Client: My target is a DUF4435 domain-containing protein from Campylobacter: MIKIYVEGKSDKIFLDLLCKNLKIDEFETIPIGGNNLSSSDLKSIKEDISDMRIEKICIIFDADDDYQKTKENLQQQLKNLQNEKIKIFLFPNNKDNKEIEILLTKIAKYPHFITCFKEYSKCLKDKGTILNEKELNKNLIYAYNQACGSGTKEICLDHYDLDHEYIKPLIDFLKA

The starting minibinder has 68 residues: MSRREKREFARFIRRMGARARRAEKQTPITRALVRLARKAAKNGGQLSKSEYIQFGFLALLFRRRQAQ

Predicted structure:
């Protein structure tokens, strides 16, 4: 069994779909509601370490603005739980900065929607709408899902290229 | 947003939703515009900030496809 700790519910939805697509037999994805492991989160991970049925404990968070700093912060949070079962991955690709939305943007099957949204967002800024980059990236993915899918913002893997080189680090991480 | 701006945007949403509903070819884009327009109608003509951004973009895509 693979236990997967993630920041939020959207991360859980994506990883559940991806793990099913990869035919990973047994997994459980737990959204913790942030990027800081609480005392109860750390206790849960400690219990997972001792559970003979759990082969791997994945911590999958966003890299945010500084991949290396985020990685070191997470390692510091886990310093008292050193164990070979614990594996860390940071979206988008365990190397670059930013979040899951950058991964999705890069593997999107229909990049013209991505380009068009970027032009549109520039117009919004010019007319005085204030949007930070994370907010724009989330809205880009919501709009993309609606434009390609059934008209809802929920992700469907059919509109993302899972053979794309950029998602390969995440897929290898999950299968390792 | 002022009361006047809210009314103008609500009118825009209703108009674009109606055009999307009447489009000869239905696509994910037209279905999304209709769905959001119906949501706004149930909420006093209003959408969330994120939904306004999404609606404006989907309306832009709809217009570009009509011009192709």
């Amino acid at each position: 069994m693979i236990k997967i700790y993630v920041e939020g519910k959207s991360d859980k939805i994506f990883l559940d779909l991806l793990c099913k697509n990869l035919k990973i037999d047994e997994f459980e994805t737990i959204p913790i509601g942030g990027n800081n492991l609480s005392s109860s989160d750390l206790k849960s991970i400690k219990e997972d370490i001792s559970d003979m049925r759990i082969e791997k404990i994945c911590i999958i968070f966003d890299a945010d603005d500084d991949y290396q700093k985020t990685k070191e912060n997470l390692q510091q949070q886990l310093k008292n739980l050193q164990n070979e079962k614990i594996k860390i991955f940071l979206f988008p690709n365990n190397k670059d900065n930013k979040e899951i939305e950058i991964l999705l943007t890069k593997i999107a099957k229909y990049p013209h929607f991505i380009t068009c949204f970027k032009e549109y967002s520039k117009c919004l800024k010019d007319k005085g709408t204030i949007l930070n980059e994370k907010e724009l990236n989330k809205n880009l993915i919501y709009a993309y899902n609606q434009a390609c899918g059934s008209g809802t913002k929920e992700i469907c893997l059919d509109h993302y290229d899972l053979d794309h080189e950029y998602i390969k680090p995440l897929i290898d991480f999950l299968k390792a | 947003m002022s009361r006047r701006e809210k009314r103008e945007f609500a009118r825009f949403i209703r108009r674009m939703g109606a055009r999307a509903r009447r489009a000869e070819k239905q696509t994910p884009i037209t279905r999304a515009l209709v769905r959001l327009a119906r949501k706004a109608a149930k909420n006093g003509g209003q959408l969330s900030k994120s939904e306004y951004i999404q609606f404006g973009f989907l309306a832009l895509l709809f217009r570009r496809r009509q011009a192709q």

How does it sit?

Consultant: Mainly on its third helix. Binder Ile53, Phe57, Leu58, Leu60 and Leu61 cover a largely nonpolar, helical surface that includes target Phe113, Phe117, Tyr120, Ala143 and Ala147. Binder Gln54 hydrogen-bonds to target Asn139 and Gln146, and binder Lys49 forms a salt bridge with target Glu135. From the second helix, Pro28, Ile29, Ala32 and Arg35 meet the target around Ala147 and the following loop. All structures and outcomes here are computed by comparing predicted interfaces, rather than measured.

Client: What does Lys42 to Ala do, in the binder's second helix?

Consultant: Predicted affinity is higher, and this variant becomes the baseline. Neither side chain keeps a contact with the target, so the interface doesn't explain the gain. Alanine favors helices and may steady the binder's fold.

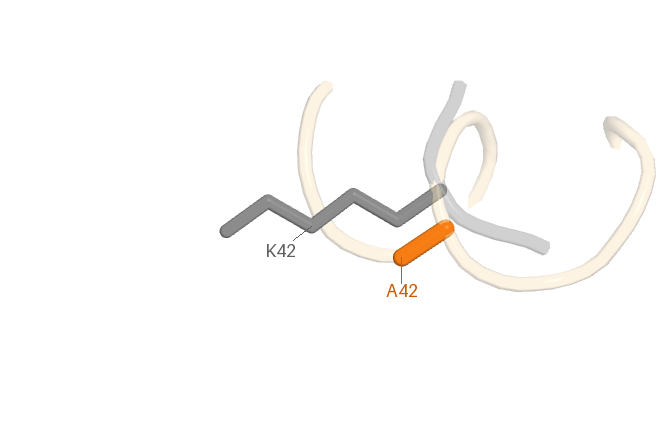
Binder Lys42 (gray) to Ala (orange), with no target residue, otherwise blue, near enough to draw. In every panel, a dashed line is a polar contact in that particular model; the text goes by what most predictions agree on, which may be fewer bonds.

Client: And Arg65 to Glu, in the third helix?

Consultant: That lowers predicted affinity, so arginine stays. The edit reverses a charge near the binder's end, but neither residue engages the target consistently, leaving the cause unclear.

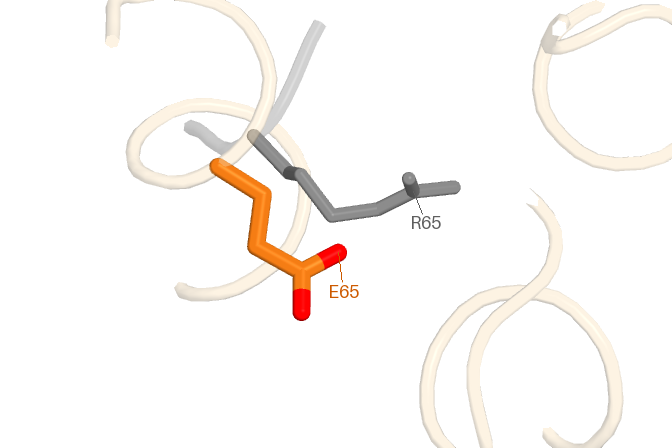
Binder Arg65 to Glu, with no target residue close enough to show.

Client: What about Phe57 to Tyr, in the same helix?

Consultant: Predicted affinity is much lower. Phenylalanine lies against target Cys116, Phe117, Tyr120 and Ala143. Tyrosine keeps those contacts and adds a hydrogen bond to the backbone of target Phe113. Burying a hydroxyl in this nonpolar pocket may cost more than the bond repays.

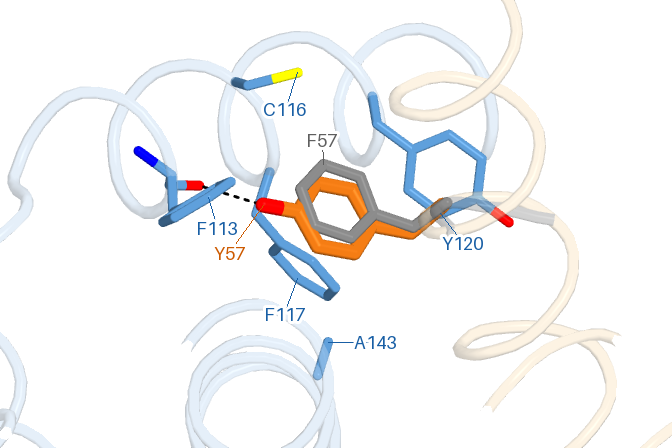
Binder Phe57 to Tyr among target Phe113, Cys116, Phe117, Tyr120 and Ala143.

Client: How does Leu61 to Ile fare, a turn further along?

Consultant: Predicted affinity is essentially unchanged, and the baseline keeps leucine. Leucine touches target Phe113, whereas isoleucine touches Cys116, apparently an even trade of nonpolar contacts.

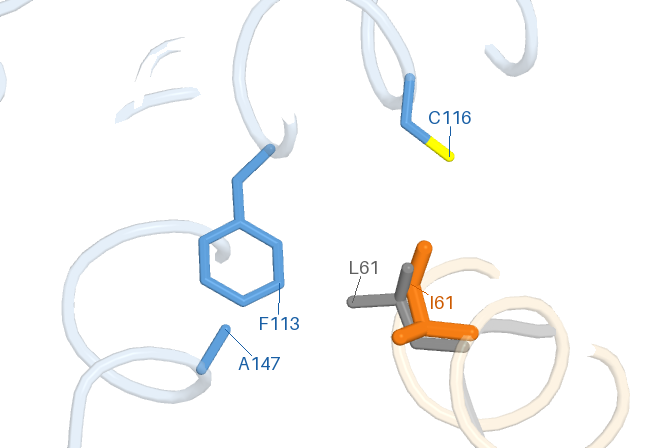
Binder Leu61 to Ile beside target Phe113, Cys116 and Ala147.

Client: And Leu58 to Glu, also in the third helix?

Consultant: This variant has far lower predicted affinity. Leucine rests on target Gln146 and Ala147, while with glutamate the binder cannot be placed reliably. A charge probably suits this close packing poorly, since it must shed water without an opposite charge to pair with.

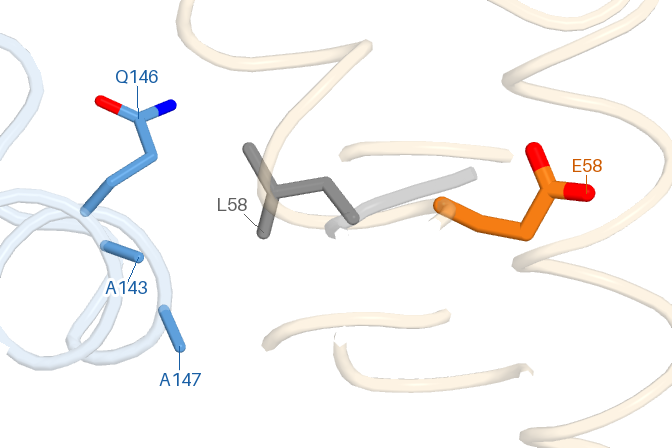
Binder Leu58 to Glu near target Ala143, Gln146 and Ala147.

Client: What happens with Ile29 to Tyr, in the second helix?

Consultant: Predicted affinity drops. Isoleucine sits against target Ala147, but tyrosine only grazes Gln146 and Ala147, and binder Gln54 loses its hydrogen bond to target Asn139. The larger ring may fit poorly and shift the binder.

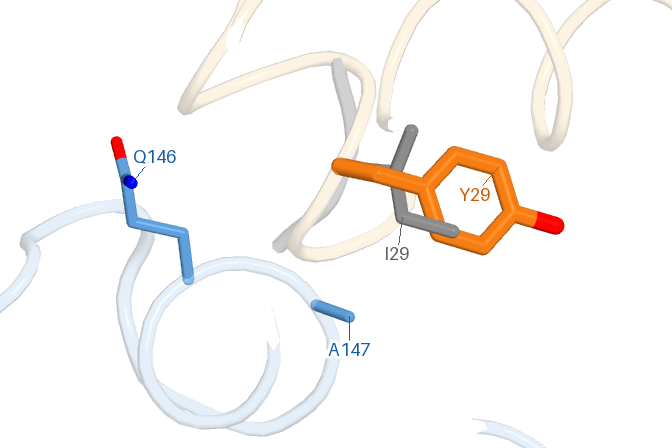
Binder Ile29 to Tyr beside target Gln146 and Ala147.

Client: And Leu60 to Phe, in the third helix?

Consultant: It gives higher predicted affinity and joins Ala42 in the baseline. Leucine reaches only target Tyr120, while phenylalanine also reaches Cys116 and Glu119. Elsewhere, binder Lys49 and Ile53 gain packing against target Glu135, though hydrogen bonds to target Ile130 and from binder Ser50 to target Asn139 disappear. The ring's broader coverage plausibly outweighs those losses.

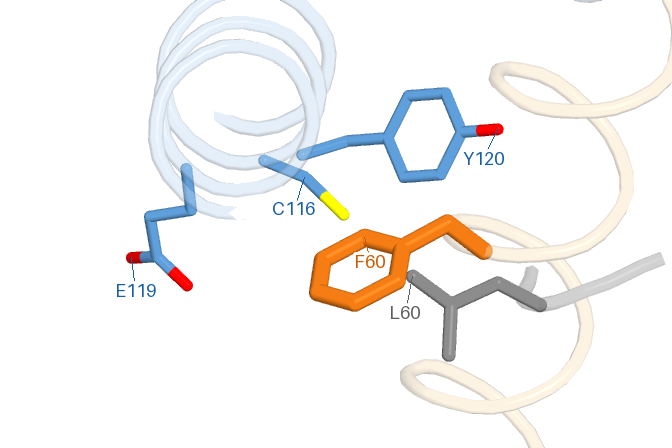
Binder Leu60 to Phe with target Cys116, Glu119 and Tyr120.

Client: What does Arg65 to Glu do on this baseline?

Consultant: Here predicted affinity is much lower. Arginine now leans on target Phe113, a contact glutamate lacks. Binder Ile29 also loses target Ala147, and binder Arg35 its bond to the target Gly151 backbone, despite some new third-helix packing. Since glutamate also hurts when arginine has no steady contact, the charge reversal itself may matter.

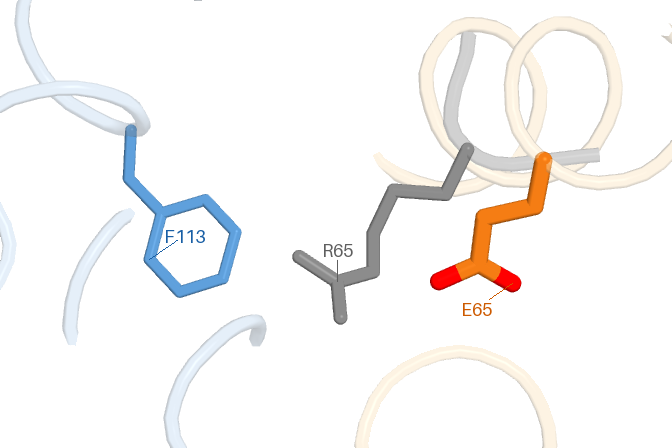
Binder Arg65 to Glu near target Phe113.

Client: How about Phe9 to Gln, in the first helix?

Consultant: Predicted affinity is much higher, so the baseline takes Gln9 too. Neither residue has a lasting target contact. Binder Ser50 regains its hydrogen bond to target Asn139, and binder Arg65 leaves target Phe113, but that hardly explains so large a gain. A polar residue here may favor the binder's fold or helix arrangement.

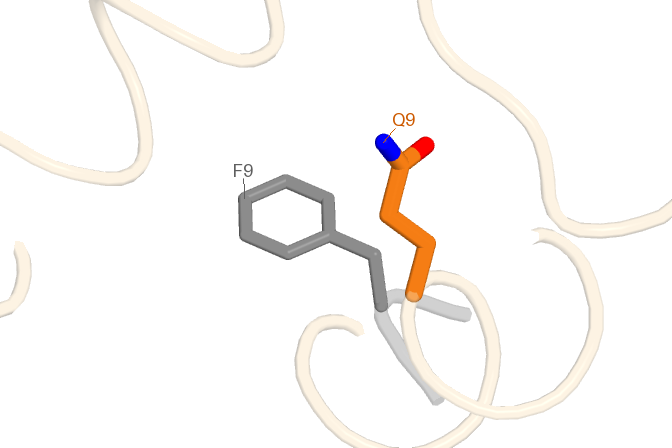
Binder Phe9 to Gln, with no target residue within drawing range.

Client: And Ala32 to Arg, in the second helix?

Consultant: Predicted affinity falls sharply. Alanine just brushes target Gln146, and with arginine no dependable binding arrangement emerges. There is probably too little room for a long, charged side chain.

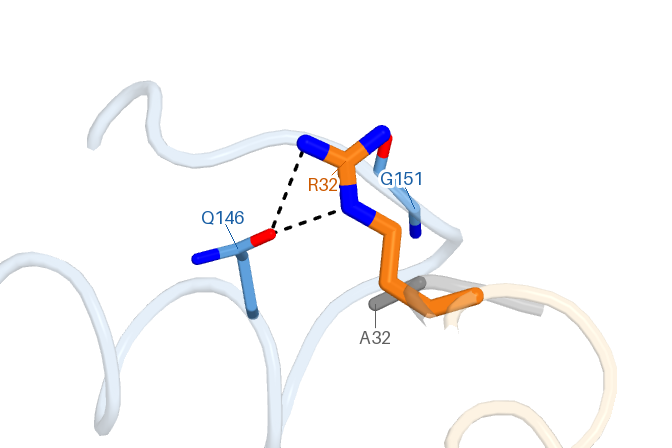
Binder Ala32 to Arg near target Gln146 and Gly151.

Client: What of Pro28 to Val, a turn earlier?

Consultant: The result is far lower predicted affinity. Proline meets target Cys148 and Gly149, while valine keeps only Gly149. Binder Ile29 loses target Ala147, and binder Ile53 moves from target Glu135 toward Phe117 and Leu131. Proline's rigid ring may help seat the helix against the target loop.

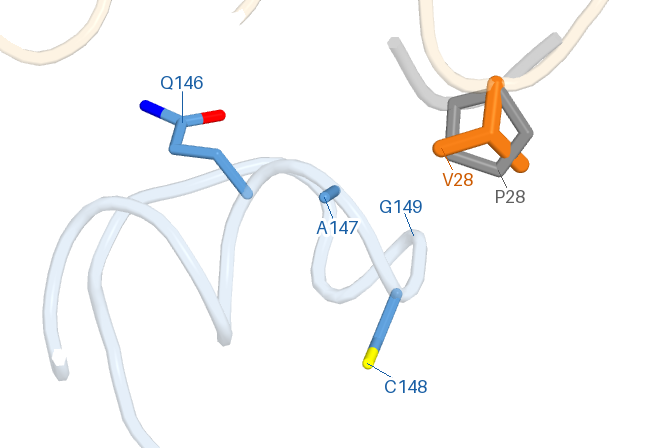
Binder Pro28 to Val with target Gln146, Ala147, Cys148 and Gly149.

Client: And Leu36 to Ala, in the same helix?

Consultant: Predicted affinity comes out much lower. Leucine's light touch on target Gln146 vanishes, as does binder Arg35's hydrogen bond to that residue. Leucine's bulk may support its neighbor or the binder's own packing, which would make it more important than its faint contact suggests.

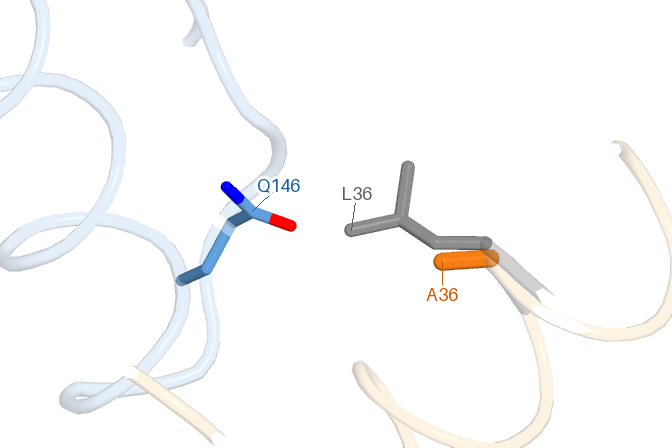
Binder Leu36 to Ala beside target Gln146.

Client: What does Phe57 to Arg do, back in the third helix?

Consultant: It greatly lowers predicted affinity. In this baseline, the ring nestles among target Phe117, Tyr120, Leu136, Asn139, Leu140 and Ala143. With arginine, the binder's placement is uncertain. Together with the tyrosine variant, this suggests a pocket that tolerates polar groups poorly.

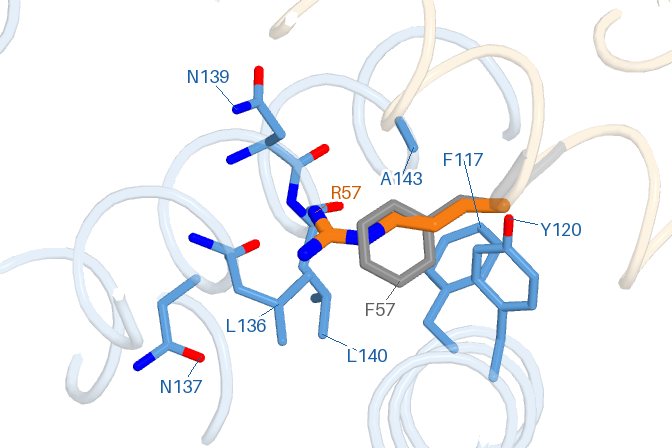
Binder Phe57 to Arg, overlaid on the baseline pose, amid target Phe117, Tyr120, Leu136, Leu140 and Ala143.

Client: And Ile53 to Lys, one turn before it?

Consultant: Predicted affinity is far lower. Isoleucine lies against target Glu135 and Asn139, whereas the lysine variant has no trustworthy pose. A nearby glutamate might seem to invite lysine, but compact nonpolar packing appears to matter more, and binder Lys49 already pairs with that charge.

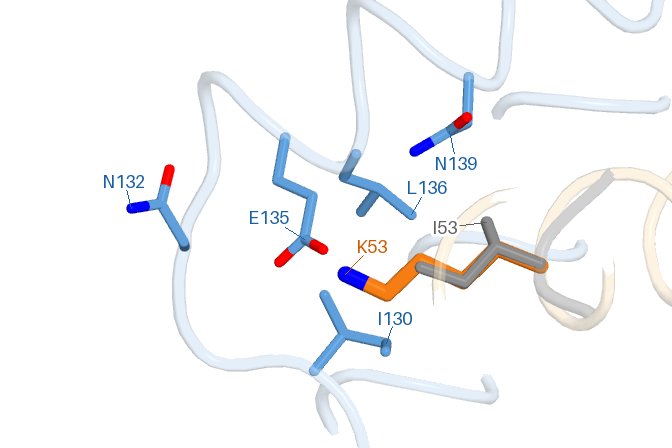
Binder Ile53 to Lys, overlaid on the baseline pose, near target Ile130, Glu135, Leu136 and Asn139.

Client: How does Ala32 to Ser fare, in the second helix?

Consultant: Predicted affinity stays about level, so alanine remains. Serine turns a glancing contact with target Gln146 into a hydrogen bond to its backbone, perhaps only replacing a bond to water. Set beside the arginine variant, this suggests that small size is what counts here.

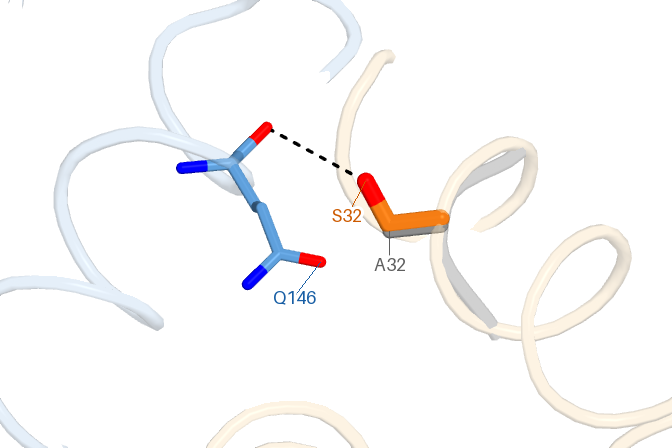
Binder Ala32 to Ser beside target Gln146.

Client: Which design is best overall?

Consultant: The one carrying Phe9 to Gln, Lys42 to Ala and Leu60 to Phe: MSRREKREQARFIRRMGARARRAEKQTPITRALVRLARKAAANGGQLSKSEYIQFGFLAFLFRRRQAQ

Its predicted affinity is much higher than the starting design's, and its interface is modelled with confidence.

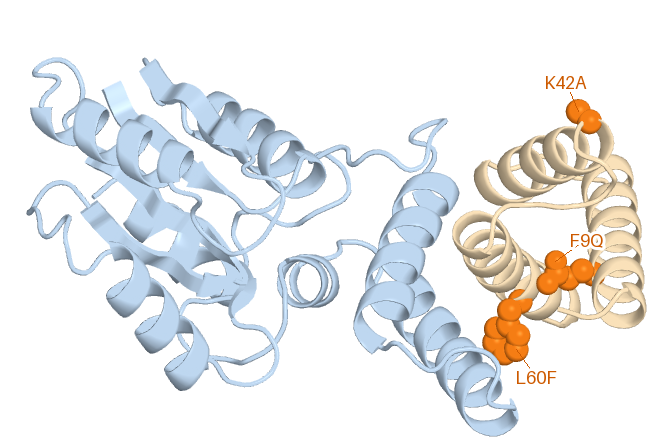
The final complex, with the target pale blue, the binder pale orange, and binder Gln9, Ala42 and Phe60 as orange spheres.

Client: So what does this target want from a binder?

Consultant: The predictions favor a nonpolar helical face: Phe57 in the pocket by target Phe117 and Tyr120, Ile53 and Leu58 flanking it, an aromatic ring at 60, and leucine or isoleucine at 61. Around that face, binder Arg35, Ser50 and Gln54 hydrogen-bond to target Asn139 or Gln146, while binder Lys49 and Arg64 pair with target Glu135 and Glu119, though no variant tests these directly.

On the binder's second helix, they favor Pro28, Ile29, a small residue at 32 and leucine's bulk at 36. Away from the interface, Gln9 and Ala42 are preferred. They disfavor charge at 53, 57 or 58, a hydroxyl on the ring at 57, tyrosine at 29, arginine at 32 and glutamate at 65.